# Interface variants of a minibinder against an Asp23/Gls24 family protein

The starting design was a 94-residue minibinder with three helices, modelled against a largely helical surface of an Asp23/Gls24 family envelope stress response protein from Eubacteriaceae. All structures and binding effects described here were computed, and none was measured.

Target sequence: MDKNIQNAQNDISNEMICSIASMAALGVEGIEKMFMRISDEILDAIYPSAVSKGVKVVERDDGYQIDLHVITGLGINVKKVCEKSQQKVKESVEIMSGKPVAEVNILVKGCGKYE

Starting binder sequence: GEPLNGDKLDFNSPEDIARAEEYFRELARESLELEGISTKTKVERARENIRILEKELKKVKKPFVRRAIKALIETYKEELEKQEAKLAEEEAAQ

Predicted structure:
């Protein structure tokens, strides 16, 4: 990773990328909330740079890899919801960061209502 | 895919900056319009997002990114006011 200029040109933290990805996913009908394990909440409080709001971000040479852990609503078409989420996350992050998103993975951890 | 050319936006173009700002205003609105979440949850999410966004705004230098974050903050504040009023109405109806 010899391109310090890429980081300076981006000016966006991985925490912000995670936040945008989470906002985008939560804007898709059928997504109820982001899934966070208790251990991930503790790690996020200590190390917020790579794990935030159920999102993991890795910078690759060909762009961001974004993994989202979600909880969906009941009675939804999971495949369609995940495809919409992938598209929305990719679009939102690419616009905000100016960098390509190489991969978006949606990992459904459960379903049901939360308040 | 075929996004709205996120990687091809001219960040020196006022027109493209305005398009991106409106995109993020709509993103904020959409993130709070989920079926099945309570008004209380919407209030909490808006407050948390505003806090995160204001923290990031202090660090970000690029004018485009700053404007996009400000657009998100403004929109979440507008939505927060609406959701707080709705929450108060719901509590009065109980």

The binder's first helix set Tyr23, Phe24 and Leu27 against a mostly nonpolar patch that included target Met23, Ala24, Ile95 and Met96. Its second helix lay across target Met16 and Met23, and its third reached target Ile12, Ile95 and Met96. Loops made contacts around the edges. Each mutant was compared with the baseline, meaning the best design up to that point.

## The first helix and the nonpolar patch

The first mutant carried aspartate in place of Phe24 and valine in place of Leu34. Phe24 had rested against target Ile95 and Met96, and Leu34, in the loop after the helix, against target Leu26. The pair was predicted to be strongly deleterious, and the binder could not be placed reliably. Burying a carboxylate among nonpolar side chains was a plausible cause, although the two swaps were not separated.

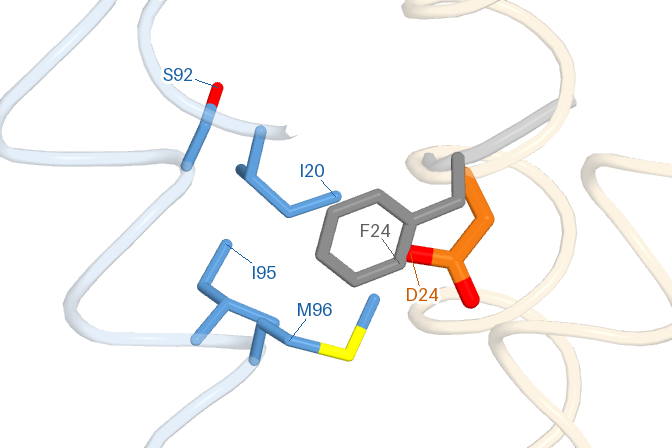
Aspartate in place of binder Phe24, overlaid on the baseline pose, with the old side chain in gray, the new one in orange, and target Ile20, Ser92, Ile95 and Met96 in blue. In every panel, a dashed line is a polar contact in that particular model; the discussion ignores those that don't recur across predictions.

Asparagine in place of Tyr23 changed a residue that had hydrogen-bonded to target Glu91 and Ser92 while lying against both and against Ile95. Predicted affinity decreased sharply, and no dependable binding mode emerged. Asparagine can form hydrogen bonds, but it was probably too short to cover the target helix as the ring had.

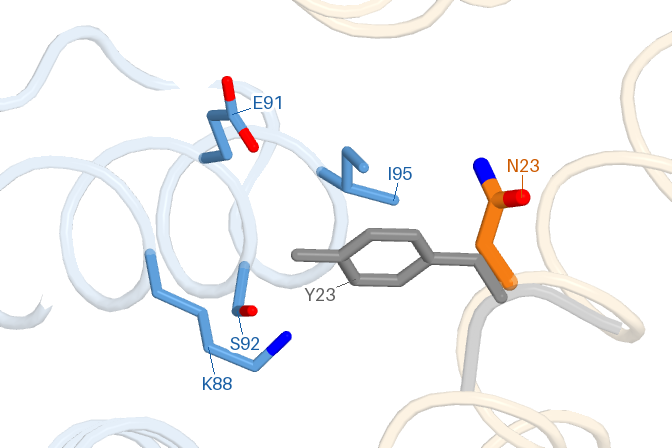
Asparagine in place of binder Tyr23, with target Lys88, Glu91, Ser92 and Ile95.

Arginine in place of Tyr23 altered the same contact and came with tyrosine in place of Ile69, a third-helix residue that had grazed target Met16. This mutant came out far behind in the prediction, with its position on the target uncertain. A flexible, charged chain may have been a poor substitute for the ring, or the new tyrosine may have crowded its neighbors.

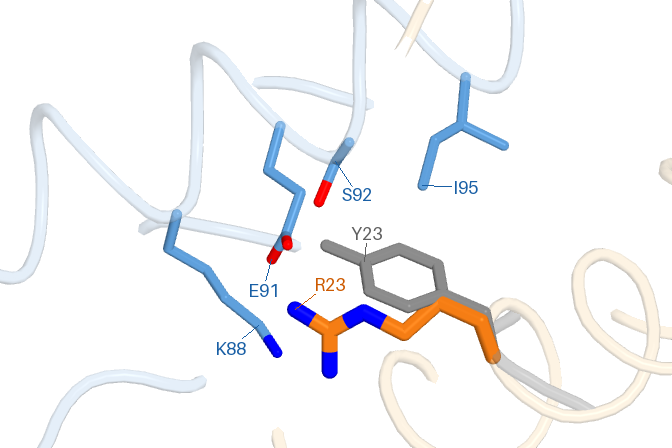
Arginine in place of binder Tyr23, overlaid on the baseline pose beside target Lys88, Glu91, Ser92 and Ile95.

Another mutant combined phenylalanine in place of Tyr23 with phenylalanine in place of Glu30. The old residues had supplied the hydrogen bonds to target Glu91 and Ser92 and a salt bridge to target Lys88, respectively. A large decrease in predicted affinity followed. Phe23 kept the ring's packing without the hydrogen bonds, Phe30 lay against target Gly27, Val28 and Lys88, and binder Leu34 moved from target Leu26 to Glu29. The added packing apparently did not repay the lost polar interactions, though neither swap could be blamed alone.

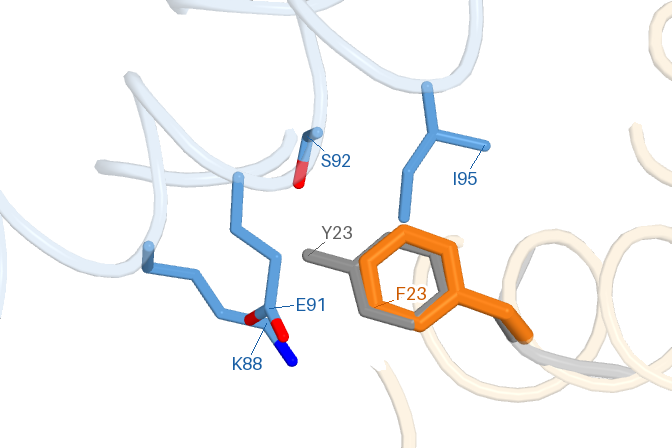
Phenylalanine in place of binder Tyr23, with target Lys88, Glu91, Ser92 and Ile95.

Leucine in place of Glu30 changed only the salt-bridge partner of target Lys88. The swap was predicted to be neutral, and the baseline was retained. Leucine made just glancing contact with target Leu26 and Gly27. The salt bridge therefore seemed dispensable, as ion pairs near solvent often are.

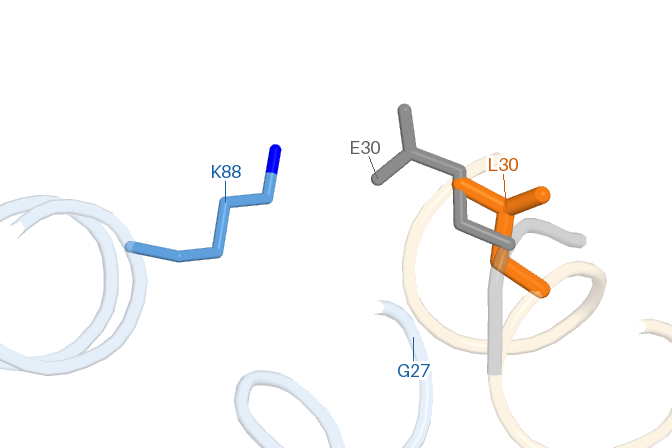
Leucine in place of binder Glu30, with target Gly27 and Lys88.

Leucine in place of Phe24 put an aliphatic side chain where the ring had met target Ile95 and Met96. Predicted affinity decreased greatly, and the model gave no trustworthy arrangement of the complex. Hydrophobicity alone appeared insufficient here, which suggested that the ring's size or flat shape mattered.

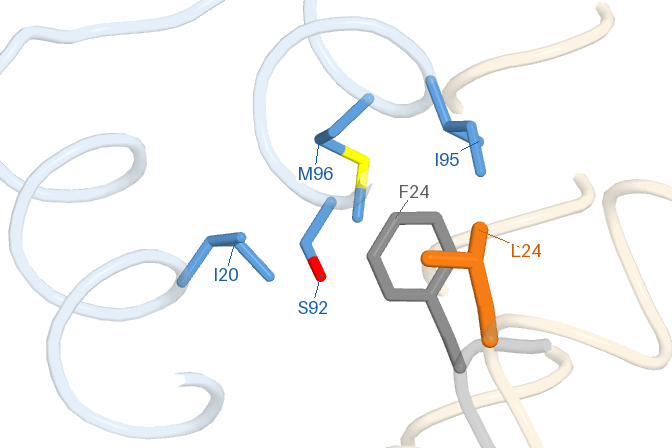
Leucine in place of binder Phe24, with target Ile20, Ser92, Ile95 and Met96.

Asparagine in place of Tyr23 was then paired with histidine in place of Leu27. The tyrosine had engaged target Glu91, Ser92 and Ile95, and the leucine had covered target Met23 and Ala24. The combination was predicted to be strongly deleterious and could not be positioned with confidence. Because the asparagine swap had done the same alone, the result said little about histidine.

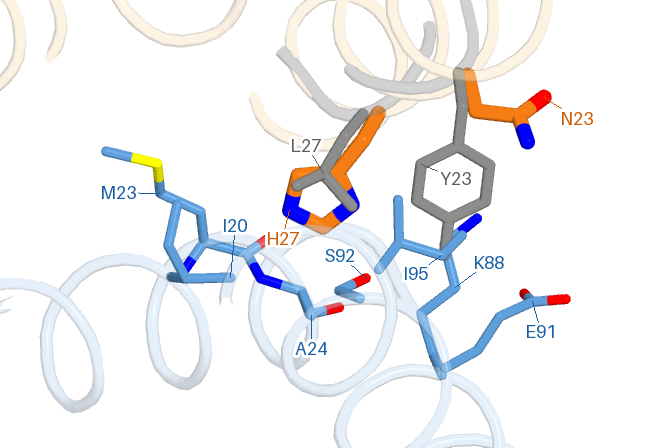
Asparagine in place of binder Tyr23 and histidine in place of Leu27, overlaid on the baseline pose with target Ile20, Met23, Ala24, Lys88, Glu91, Ser92 and Ile95.

Histidine in place of Phe24, the ring against target Ile95 and Met96, came with glutamate in place of Arg45, which had brushed target Leu26, Glu32 and Lys33 from the second helix. The prediction put this mutant far behind and left its placement unresolved. The smaller, more polar ring may have suited the patch poorly, and the glutamate may have been repelled by target Glu32.

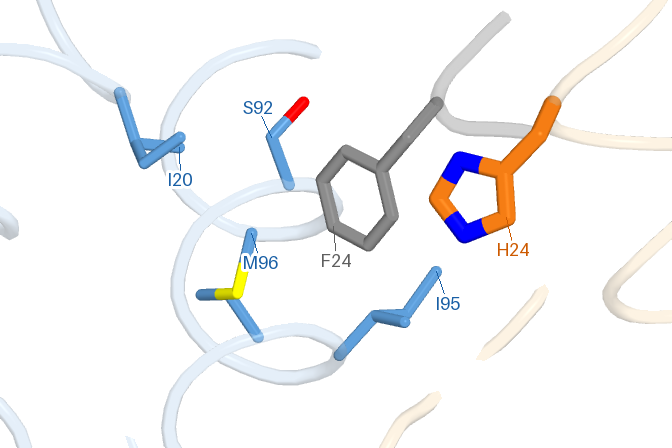
Histidine in place of binder Phe24, overlaid on the baseline pose with target Ile20, Ser92, Ile95 and Met96.

## The third helix and its neighbors

Valine in place of Leu72 shortened a third-helix side chain that had only light contact with target Ile20 and Met96. Predicted affinity decreased steeply, and no reliable complex was obtained. Those light contacts did not explain so large an effect. Leu72 may have supported the binder's own core, and valine is also less favorable in a helix.

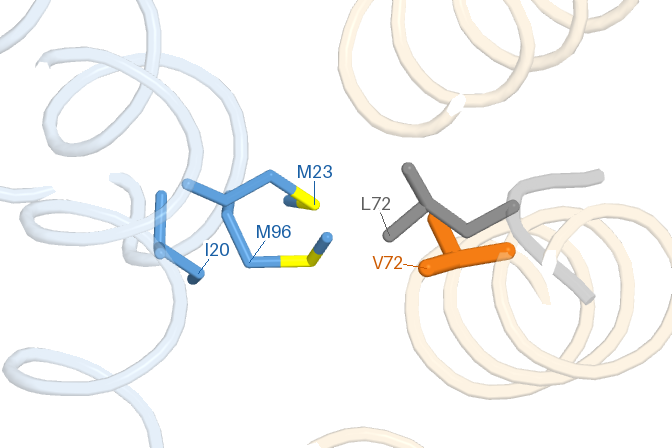
Valine in place of binder Leu72, with target Ile20, Met23 and Met96.

In the loop before the third helix, arginine in place of Val60 replaced a residue that had skimmed target Asp11. The swap was predicted to be strongly deleterious. Arginine formed a hydrogen bond to the backbone of target Asp11, so the contacts gave no evident reason for the loss. A new hydrogen bond was not, by itself, a sign of a better design.

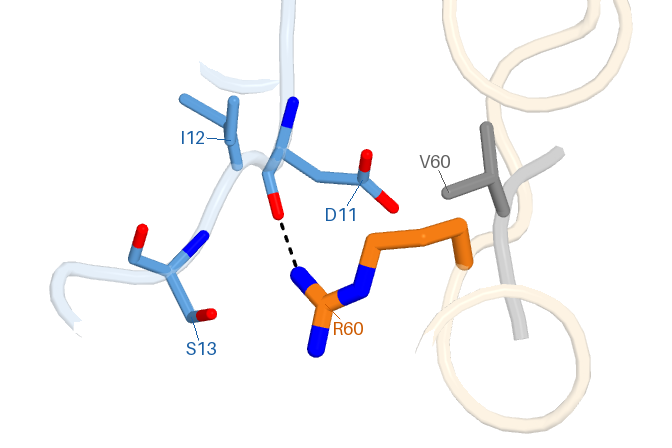
Arginine in place of binder Val60, with target Asp11, Ile12 and Ser13.

Arginine in place of Lys62, in the same loop, was combined with isoleucine in place of Phe64, in the third helix. Lys62 had lain against target Asn10 and Asp11, and Phe64 against target Ile95. The mutant came out behind in the prediction. Arg62 only grazed target Asn10 and Ser97, and Ile64 had no consistent contact, although binder Ile69 now reached target Met96. Reduced packing at either swapped position could have been responsible.

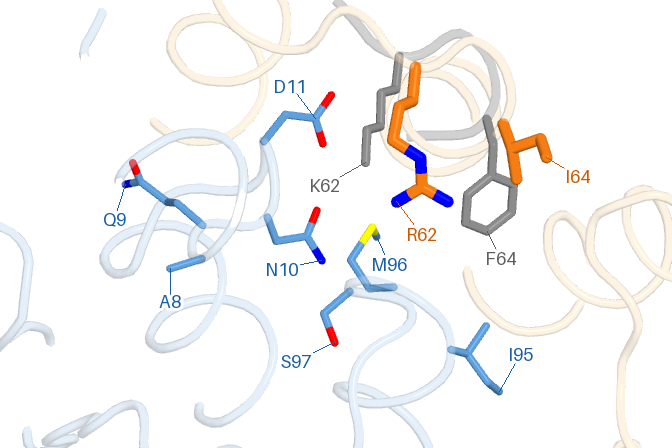
Arginine in place of binder Lys62 and isoleucine in place of Phe64, with target Ala8 through Asp11 and Ile95 through Ser97.

Asparagine in place of Ala68 enlarged a third-helix residue that had sat against target Met96. Predicted affinity increased greatly, and this mutant became the baseline. Asn68 kept that contact and binder Ile69 joined it on Met96, while a backbone hydrogen bond from binder Leu4 to target Glu91 was lost. Asparagine made no new hydrogen bond to the target, so a closer fit around the methionine was a possible explanation.

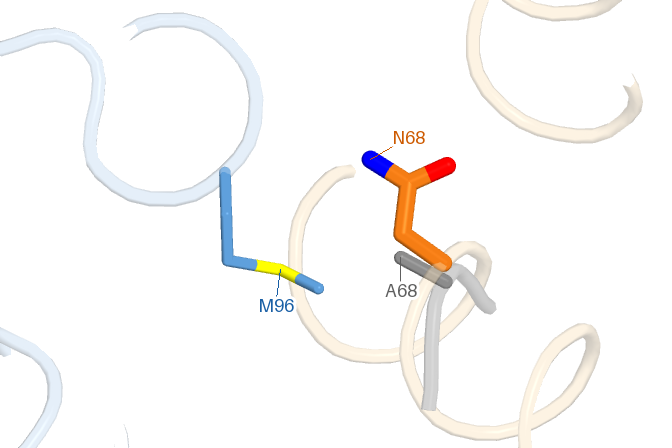
Asparagine in place of binder Ala68, with target Met96.

With Asn68 carried forward, glutamine in place of Tyr23 was combined with glutamine in place of Lys62. In this baseline the tyrosine had hydrogen-bonded to target Glu91 and Ser92 and rested on Ser92 and Ile95, while the lysine had brushed target Gln9, Asn10 and Asp11. The pair was predicted to be deleterious. Gln23 kept only faint contact with target Ile95, Gln62 made a backbone hydrogen bond to target Asp11, and binder Arg45 lost its packing against target Leu26. Loss of the ring was a likely contributor, though this mutant did not isolate it.

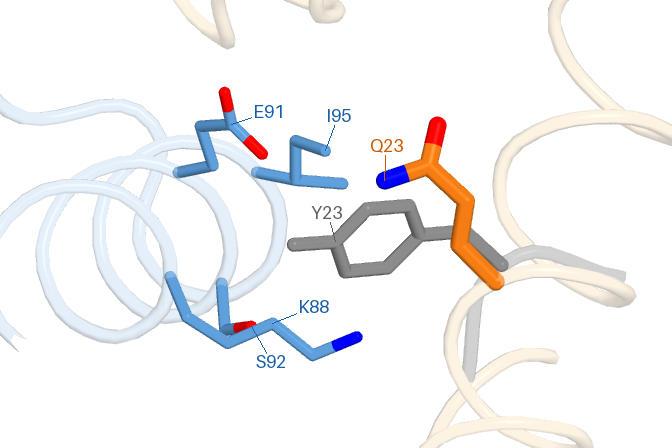
Glutamine in place of binder Tyr23, with target Lys88, Glu91, Ser92 and Ile95.

Lysine in place of Ile69 changed a residue that now contacted both target Met16 and Met96. This mutant came out far behind in the prediction. Lysine kept only Met16, and the binder shifted. Binder Phe24 gained target Ile20, but Ser31 left target Met23, Leu34 left target Leu26, and Glu56 lost its hydrogen bond to the backbone of target Ser13. A charge was probably hard to accommodate between the methionines.

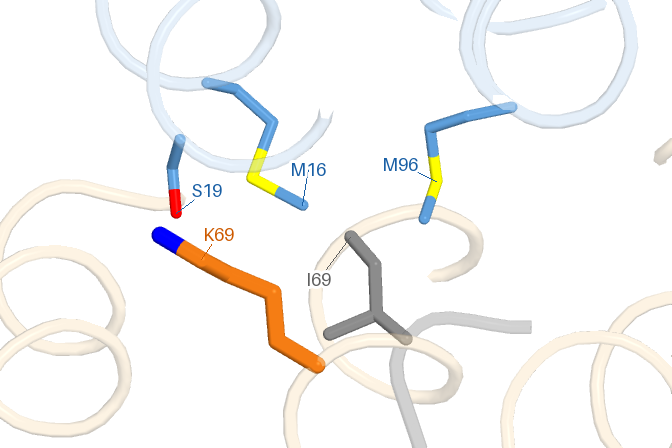
Lysine in place of binder Ile69, with target Met16, Ser19 and Met96.

## The first helix and its adjoining loop

Lysine in place of Glu35 and histidine in place of Gly36 altered the loop after the first helix. Glu35 had made slight contact with target Glu29, and Gly36 had no steady partner. The pair was predicted to be beneficial, and both swaps joined Asn68 in the baseline. Each new residue made a backbone hydrogen bond to target Glu29. His36 also lay against that glutamate and hydrogen-bonded to it and to the backbone of target Ile31.

The binder shifted as well, bringing Leu27 onto target Lys88 and moving Leu34 from target Leu26 to Glu29, while Ser31 lost target Met23 and Leu53 lost target Met16. The gain plausibly came from fuller engagement of the target loop and removal of a like charge near Glu29, but it could not be assigned to either swap.

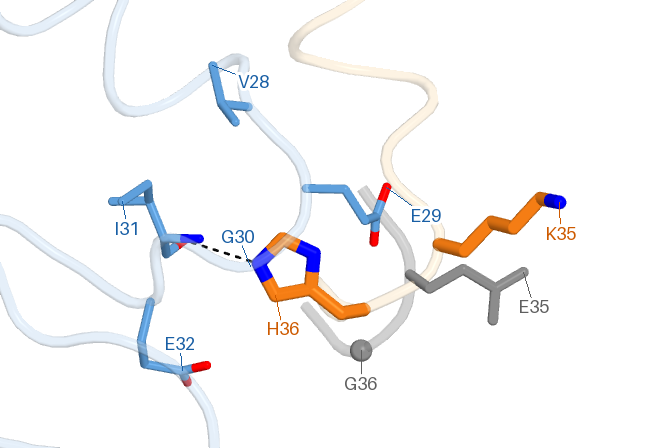
Lysine in place of binder Glu35 and histidine in place of Gly36, with target Val28, Glu29, Gly30, Ile31 and Glu32.

Tryptophan in place of Tyr23 enlarged the ring that had hydrogen-bonded to target Glu91 and Ser92 and covered Ile95. Predicted affinity was essentially unchanged, and tyrosine stayed in the baseline. Tryptophan rested on target Glu91 and Ile95 and kept a hydrogen bond to Ser92, while binder Leu27 lost target Lys88. As an aromatic hydrogen-bond donor, it seemed able to do much of the tyrosine's job.

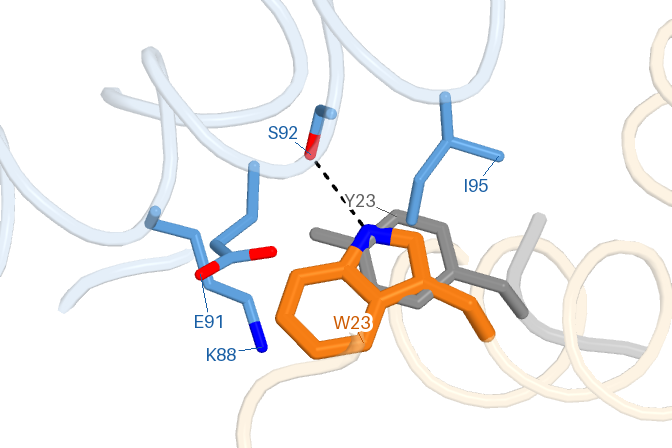
Tryptophan in place of binder Tyr23, with target Lys88, Glu91, Ser92 and Ile95.

Proline in place of Leu27 replaced a first-helix residue that had contacted target Met23, Ala24 and Lys88. The swap was predicted to be strongly deleterious, and the binder found no well-defined position. Proline lacks the backbone amide hydrogen that a helix uses, so it probably distorted the helix as well as removing the leucine's packing.

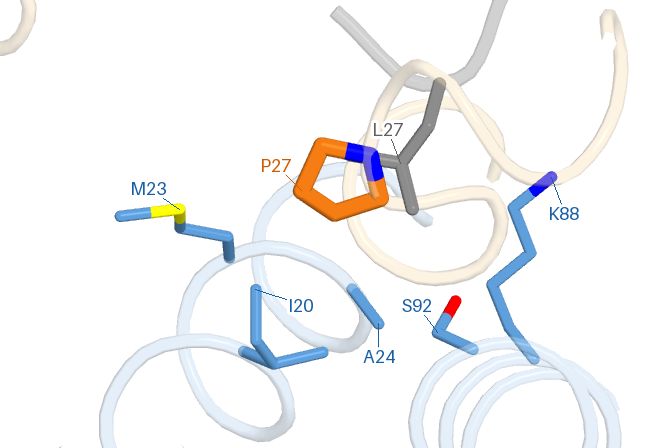
Proline in place of binder Leu27, overlaid on the baseline pose with target Ile20, Met23, Ala24, Lys88 and Ser92.

## The interface as a whole

The best design carried lysine in place of Glu35, histidine in place of Gly36 and asparagine in place of Ala68. It came out far ahead of the start in the prediction, and its interface was modelled with confidence.

Final binder sequence: GEPLNGDKLDFNSPEDIARAEEYFRELARESLELKHISTKTKVERARENIRILEKELKKVKKPFVRRNIKALIETYKEELEKQEAKLAEEEAAQ

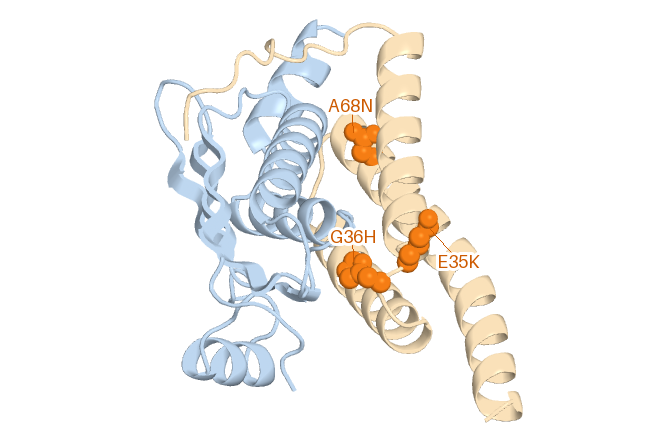
The final complex, with the target in pale blue, the binder in pale orange, and side chains that differ from the start as orange spheres.

The predictions favored a binder that covered target Ile95 and Met96 with aromatic rings: phenylalanine at binder position 24, and at position 23 a tyrosine or tryptophan able to hydrogen-bond to target Ser92. Around these, they favored keeping binder Leu27 over target Met23 and Ala24, Ile69 between target Met16 and Met96, and asparagine rather than alanine at position 68. At the edge, binder Lys35 and His36 together suited the target loop around Glu29, while position 30 accepted either glutamate or leucine.

The predictions disfavored smaller or nonaromatic side chains at binder positions 23 and 24, a charge between the target methionines, and proline in the first helix. They also favored retaining binder Val60 and Leu72, where light contact with the target did not mean freedom to change.